The target is the cyclophilin-like domain-containing protein from Barnesiella viscericola.

Target sequence: MMKPLIATALAILFAMSSGWAFTACDRNDEPTSVSSNSGNTPDDNDNDNDNPKTPDAMTLNMTIGNSTFTITLADNTTAQAFADLLPLRLNMSELNGNEKYIYLAQSLPSQPTSPGTIQTGDLMLYGSTCIVLFYESFSTSYRYTRIGRVDNPAGLAAAVGSGSVTVSFER

Starting minibinder sequence: MELSEEEREWFIKLLSLLAEKDYEALSQYVSEILEKNIEFLKKVSEYLKNSPYYKLKEGGEAWRHFYNMIENAYQVYEQKKRQ

The two are predicted to dock like this:
């Protein structure tokens, strides 16, 4: 084993542990008051595809500790690909006091859009591998692909707590 | 941890991606390694969990996140094997 490789690995490890204050590892949250881009991307693709109450809409069970929630999946290929991975037990990390996230070791279909406002219970894909569970509502300029939404998010923030949390998803 | 020459190259690249905070690239690289050598990733996850950096309240979050990424990758891999 070459000493330069060990020294390089140790320097990387040291930088990660001591300078981690810059870590907004998924995004800078200083959303420059650039409100949602009022760009010119119209258009109507799937307005009628959202069937908010259809009986054959796919739902998931999400369990956190002793709390169980139901999630209605979005009607898109990303949500279907996520559902095809289930069951999953994800150890999710905390960010910003409003979301839990985990980068998976595989990509899902991604078609990012700007939601403008995150709602408590939103389940989103950031990039192509990052699963994000939001437990607060807030405005954002970031882009996500929708996976689904928790039907009744009452108690979700208490269930996920302030640190890392294990979240189970089942069909 | 005892690593072959190829495993050392993988390990250095994993650590470089983690240090750059390129988590999407890191997750994709873990997926590639998982297909080639799951036992190496098991060595990595044990190394991460036993490192003093894993337990740091400040600065240990990325270390723990990487560990959890590997453990979640095992779940997906094992489920695909049972199909």
């Amino acid at each position: 084993m070459m000493k330069p490789l060990i020294a390089t690995a140790l320097a990387i490890l040291f930088a990660m542990s001591s300078g981690w204050a810059f870590t907004a590892c998924d995004r800078n949250d200083e959303p420059t008051s650039v409100s949602s881009n009022s760009g010119n991307t119209p258009d109507d693709n799937d307005n009628d595809n959202d069937n908010p109450k259809t009986p054959d809409a796919m739902t998931l069970n999400m369990t956190i500790g002793n709390s169980t929630f139901t999630i209605t999946l979005a009607d898109n290929t990303t949500a279907q690909a996520f559902a095809d991975l289930l069951p999953l037990r994800l150890n999710m990390s905390e960010l910003n006091g409003n979301e839990k996230y985990i980068y998976l070791a595989q990509s899902l279909p991604s078609q990012p859009t700007s939601p403008g406002t995150i709602q408590t219970g939103d389940l989103m894909l950031y990039g192509s591998t990052c699963i994000v569970l939001f437990y607060e509502s807030f405005s954002t300029s970031y882009r996500y692909t929708r996976i689904g939404r928790v039907d009744n998010p009452a108690g979700l923030a208490a269930a996920v707590g302030s640190g890392s949390v294990t979240v189970s998803f089942e069909r | 941890m005892e690593l072959s020459e190829e495993e050392r190259e993988w390990f250095i690249k994993l650590l470089s991606l983690l240090a750059e905070k390129d988590y999407e690239a890191l997750s994709q690289y873990v997926s590639e390694i998982l297909e080639k050598n799951i036992e190496f990733l098991k060595k990595v996850s044990e190394y991460l969990k036993n490192s003093p950096y894993y337990k740091l309240k400040e600065g240990g979050e990325a270390w723990r996140h990487f560990y959890n990424m590997i453990e979640n990758a095992y779940q997906v891999y094992e489920q695909k094997k049972r199909q």

All structures and binding outcomes here are computed predictions, and none has been measured in an experiment.

## Round 1: Q75E

The first replacement is Q75E. In binder helix 4, Gln75 rests against target Arg89 and hydrogen-bonds to its backbone.

The model says Q75E weakens the interface, so the starting design remains the reference, the best design so far. Glu75 only grazes the arginine. Opposite charges look attractive on paper, but glutamate lacks glutamine's hydrogen-bond donor, and losing the backbone bond probably matters more.

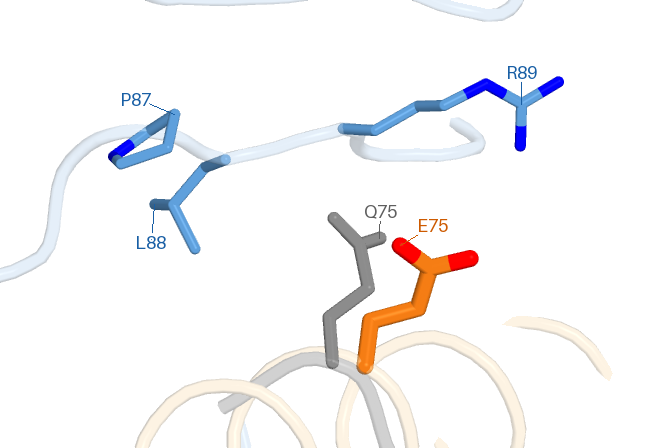
Q75E beside target Pro87, Leu88 and Arg89, with the old side chain gray, the new one orange and target residues blue. These views use one predicted model apiece and draw its polar contacts as dashes; the text follows the consensus of the predictions, so the two can differ.

## Round 2: N68D

N68D changes binder Asn68, which touches and hydrogen-bonds to Asn91 on a target strand.

With N68D, the binder is predicted to bind far more tightly, and this becomes the reference. Asp68 keeps those contacts and adds target Ile102. The pose shifts, and binder His65 gains a hydrogen bond to target Tyr101, while some contacts from helices 1 and 2 disappear. Since the side chain hardly changes size, better seating of helix 4 may explain the gain.

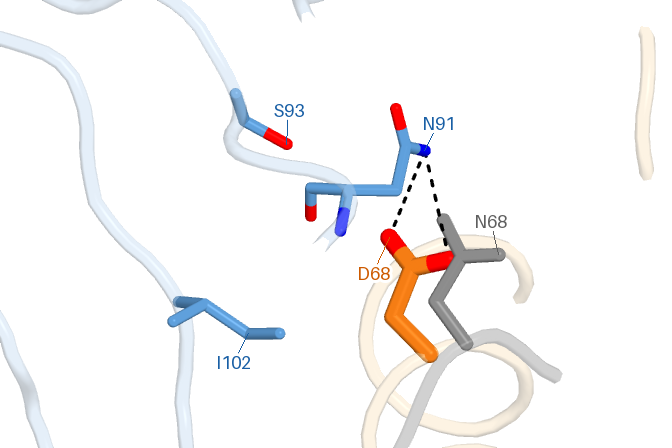
N68D with target Asn91, Ser93 and Ile102.

## Round 3: L18F and D68E

L18F enlarges a binder leucine that brushes target Met16, while D68E lengthens the aspartate lying against target Asn91 and Ile102.

Predicted binding after this pair is sharply reduced, and the reference stands. Phe18 finds no lasting contact, and Glu68 holds target Asn91 but loses Ile102 as the binder moves. The longer acid may fit less well, though the phenylalanine could share the blame.

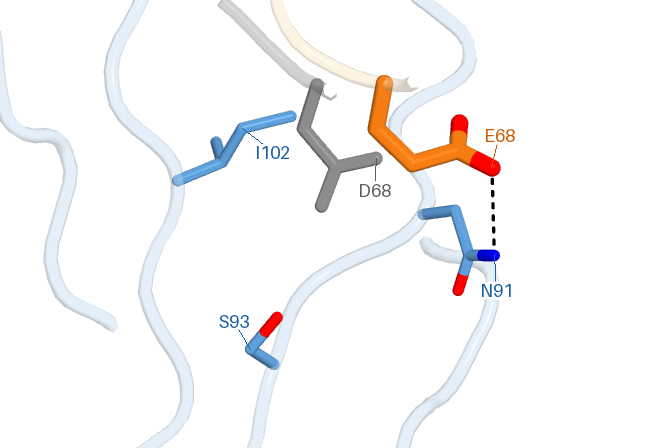
D68E near target Asn91, Ser93 and Ile102.

## Round 4: W63Y, N72T and Q79N

These replacements all lie in binder helix 4. Trp63 touches target Leu13. Asn72 meets target Leu90 and Leu104 and hydrogen-bonds to Gln106 and the Ala105 backbone. Gln79 leans on target Pro87 and bonds to its backbone.

In a word, the prediction is better, and all three enter the reference. Tyr63 now touches target Ile12, Thr72 keeps only target Leu90, and Asn79 adds a bond to the target's Leu85 backbone. The shorter amide plausibly suits this stretch of backbone, but the round cannot apportion credit.

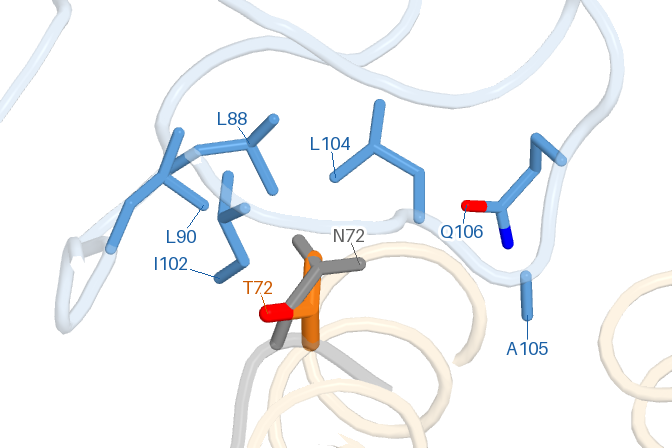
N72T among target Leu90, Leu104, Ala105 and Gln106.

## Round 5: F11W, S16H and E61S

Binder Phe11 and Ser16, in helix 1, have no stable target partners, and Glu61, in helix 4, only skims target Phe22.

The model says these replacements weaken the interface, so they are dropped. None of the new side chains engages the target consistently, and the contacts do not explain the loss.

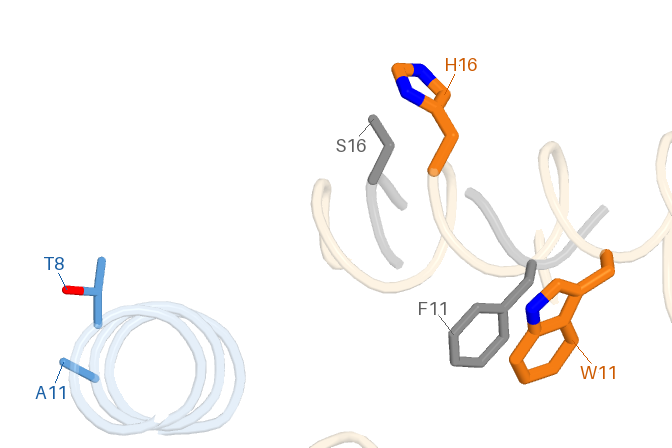
F11W and S16H with target Thr8 and Ala11.

## Round 6: Y23E and S31N

In binder helix 2, Tyr23 lies against target Tyr103, and Ser31 hydrogen-bonds to the backbone of target Ala105.

With Y23E and S31N, the binder is expected to bind far less tightly, so the reference holds. Glu23 still meets target Tyr103, and Asn31 adds a bond to target Gln106, but the pose moves and bonds to target Leu104 and Tyr101 vanish. A carboxylate may be a poor substitute for a ring beside an aromatic partner, although neither replacement is tested alone.

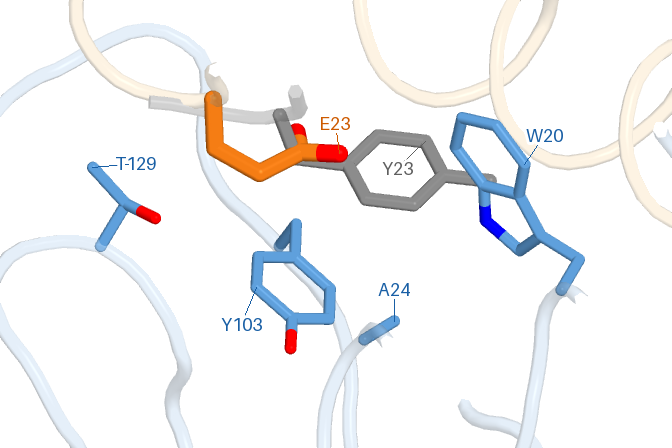
Y23E with target Trp20, Ala24, Tyr103 and Thr129.

## Round 7: F11H and N79V

Binder Phe11 has no regular target contact. Binder Asn79 touches target Pro87 and bonds to the backbone there and at Leu85.

Computed binding after F11H and N79V is greatly reduced, and neither is kept. The pose shifts, and neither new residue holds the target. Valine's side chain cannot form hydrogen bonds, making N79V the likelier cause.

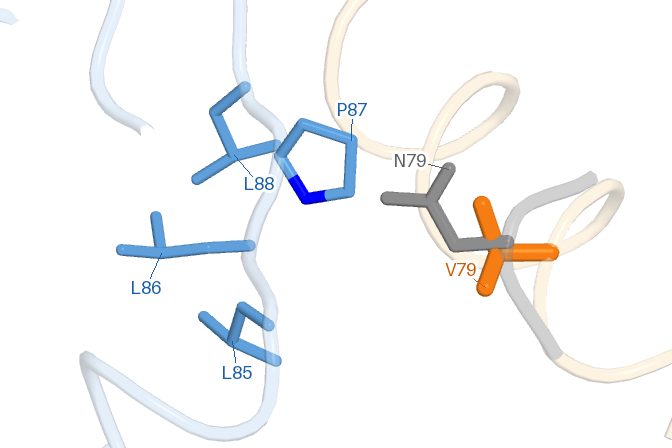
N79V beside target Leu85, Leu86, Pro87 and Leu88.

## Round 8: L15K and M69Y

Binder Leu15 contacts target Thr8 and Ile12, while binder Met69 lies across target Tyr103, Leu104 and Ala105.

Summed up briefly, the prediction is much worse, and the reference stays. Lys15 moves to target Leu13, and Tyr69 keeps methionine's partners while adding target Trp20. However, the binder shifts and loses hydrogen bonds to target Ala105 and Tyr101. Either the bulky ring or a charge beside a hydrophobic surface could be responsible.

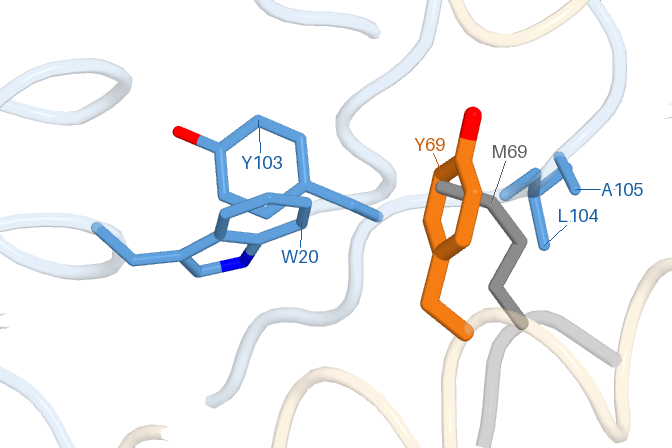
M69Y with target Trp20, Tyr103, Leu104 and Ala105.

## Round 9: W10E and S27G

Binder Trp10 makes no sustained target contact. Ser27, in binder helix 2, bonds to the target's Leu104 backbone and touches its Ala105 and Thr129.

The model says W10E and S27G strengthen the interface, and both join the reference. Glu10 has no steady partner, Gly27 only brushes target Ala105, and binder Ser31 loses its bond to that residue as the pose changes. The contacts do not explain the gain, though removing a side chain might let the binder settle more comfortably.

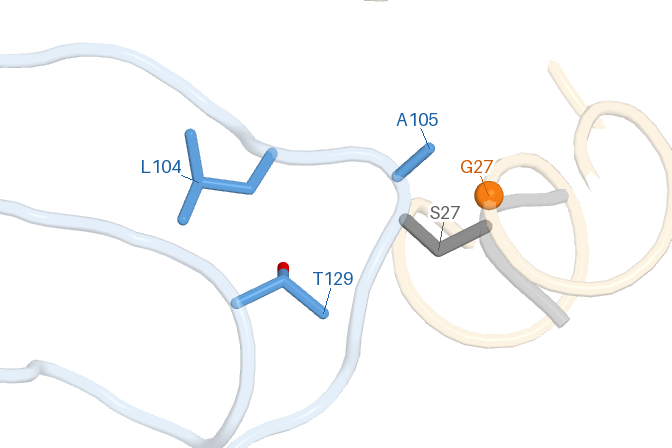
S27G near target Leu104, Ala105 and Thr129.

## Round 10: L15E, Y23H and V76D

Binder Leu15 now grazes target Ile12, Tyr23 meets target Thr23 and Tyr103, and Val76 sits against target Leu85 and Gln106.

With these replacements, the binder is predicted to bind much less tightly, and all are discarded. The model cannot place it reliably, so there are no new contacts to interpret. Putting acids beside hydrophobic target residues is a plausible cause.

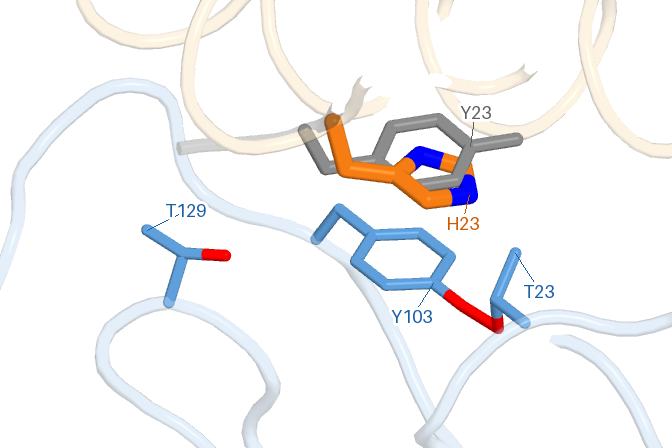
Y23H near target Thr23, Tyr103 and Thr129, with the variant superimposed on the reference pose.

## Round 11: H65S, D68S and M69I

Binder His65 bonds to target Tyr101 and rests against both it and Tyr103. Asp68 engages target Asn91 and Ile102, and Met69 spans target Tyr103 to Ala105.

Modelled binding after these replacements is reduced, leaving the reference in place. In a shifted pose, Ser65 scarcely reaches target Tyr103, Ser68 trades target Asn91 for a bond to the Tyr103 backbone, and Ile69 loses target Leu104. The shorter side chains probably cover this surface less well.

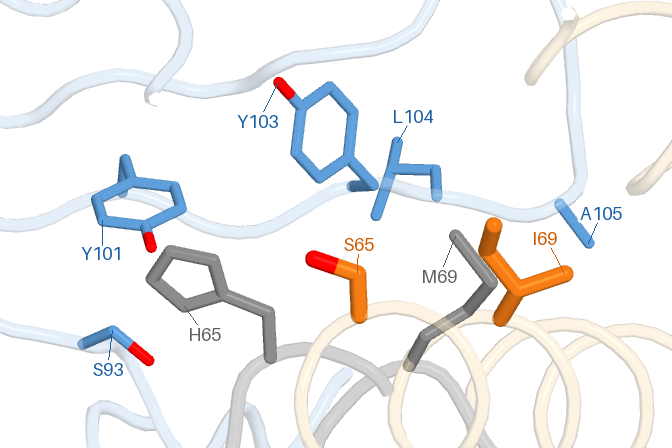
M69I and H65S with target Tyr101, Tyr103, Leu104 and Ala105.

## Round 12: L15E and Y23L

Binder Leu15 has only a glancing contact with target Ile12, while Tyr23 leans on target Thr23 and Tyr103.

In a word, the computed result is worse, so the pair is set aside. Glu15 reaches target Phe14, and Leu23 meets target Trp20 and Tyr103, but the binder moves and its Met69 loses that tyrosine. Hydrophobicity alone may not suffice at position 23, though the new acid confounds the comparison.

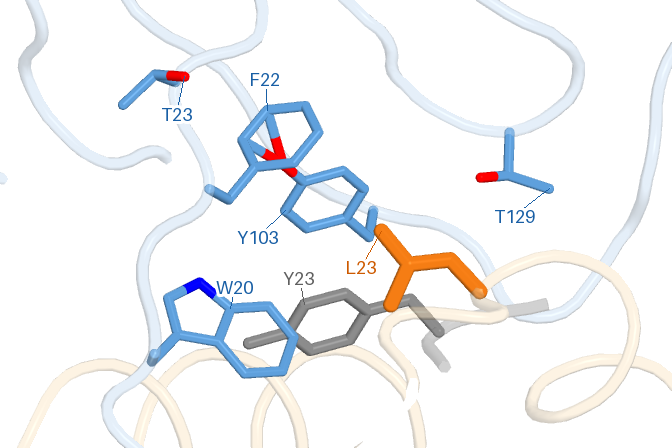
Y23L among target Trp20, Thr23 and Tyr103.

## Round 13: H65A

H65A removes the binder ring that hydrogen-bonds to target Tyr101 and sits against it and Tyr103.

The model says H65A leaves binding about the same, and the reference keeps histidine. Ala65 hardly reaches target Tyr103, but binder Ala19 and Ala62 pick up target Ile12 and Met16, respectively. These contacts may compensate, or the histidine may contribute less than its appearance suggests.

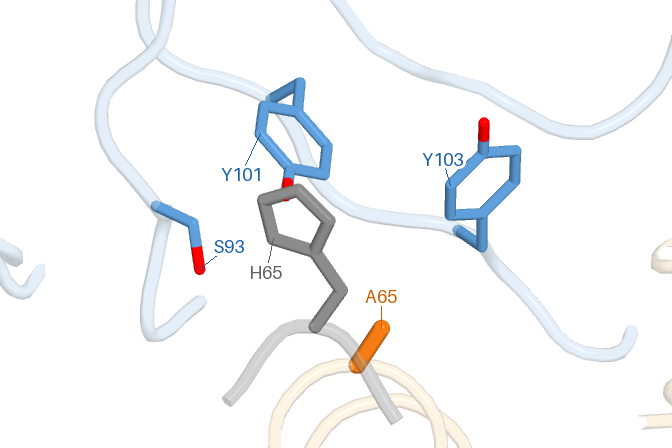
H65A beside target Ser93, Tyr101 and Tyr103.

## Round 14: N79Y

N79Y replaces the binder asparagine that touches target Pro87 and bonds to the target backbone at Leu85 and Pro87.

With N79Y, the binder is predicted to hold the target far less tightly, so asparagine stays. Tyr79 still touches the proline, but the backbone bonds disappear and the pose shifts. Together with the valine result, this single replacement suggests that a small, well-placed amide matters here.

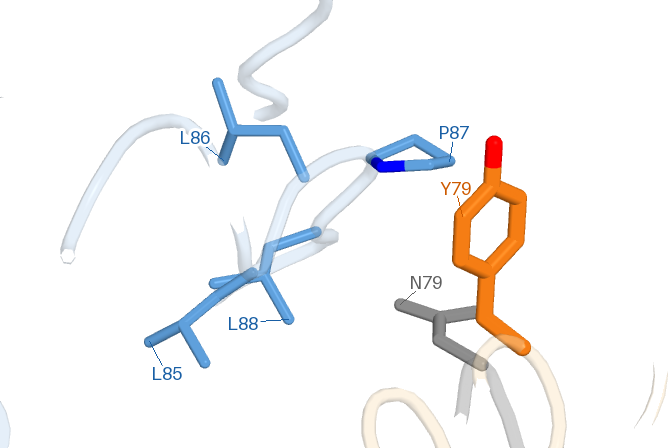
N79Y with target Leu85, Leu86, Pro87 and Leu88.

## Round 15: S16V, A19F and A73Y

Binder Ser16 and Ala19 lack persistent target contacts, and Ala73, in helix 4, lightly touches target Ala105 and Gln106.

Predicted binding after these replacements is strongly reduced, and none is retained. Val16 finds no partner, Phe19 skims target Ile12, and Tyr73 presses on target Ala105. The pose shifts, perhaps because the added bulk disturbs the fit.

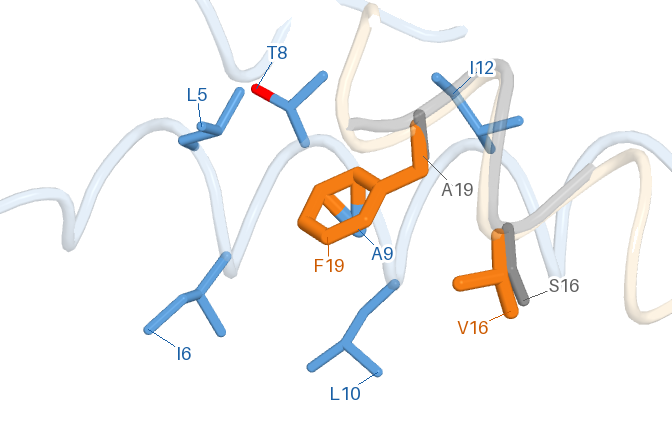
A19F and S16V near target Thr8, Ala9 and Ile12, with the old binder superimposed on the new pose.

## The resulting design

The best design is the reference from round 9, carrying W10E, S27G, W63Y, N68D, N72T and Q79N. It is predicted to bind far better than the start, with a confidently modelled interface.

Final sequence: MELSEEEREEFIKLLSLLAEKDYEALGQYVSEILEKNIEFLKKVSEYLKNSPYYKLKEGGEAYRHFYDMIETAYQVYENKKRQ

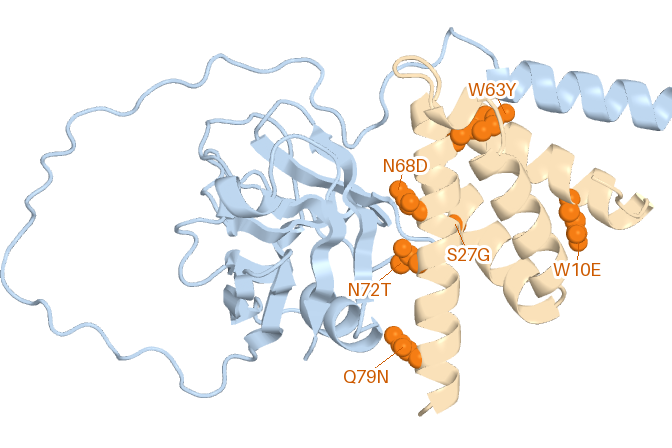
The final complex, with the target pale blue, the binder pale orange and side chains that differ from the start as orange spheres.

The predictions favor a binder whose helix 4 follows the target from Leu85 to Asn91 and from Tyr101 to Gln106. The clearest preferences are for precisely placed polar groups: Asp68 facing target Asn91, Gln75 bonding to the target's Arg89 backbone, and Asn79 bonding to its Leu85 and Pro87 backbone.

Evidence from combined replacements more tentatively favors aromatic Tyr23 and flexible Met69 against target Tyr103, compact Thr72 against target Leu90, hydrophobic Val76 against target Leu85, and glycine at binder position 27. Binder Lys21 and Glu24 also make contacts but are untested, while position 65 tolerates alanine.

The predictions disfavor glutamate at binder position 75 and losing the amide at 79. Less certainly, they argue against charges at 15, 23 or 76, a longer acid at 68, and bulky rings at 18, 19, 69 or 73.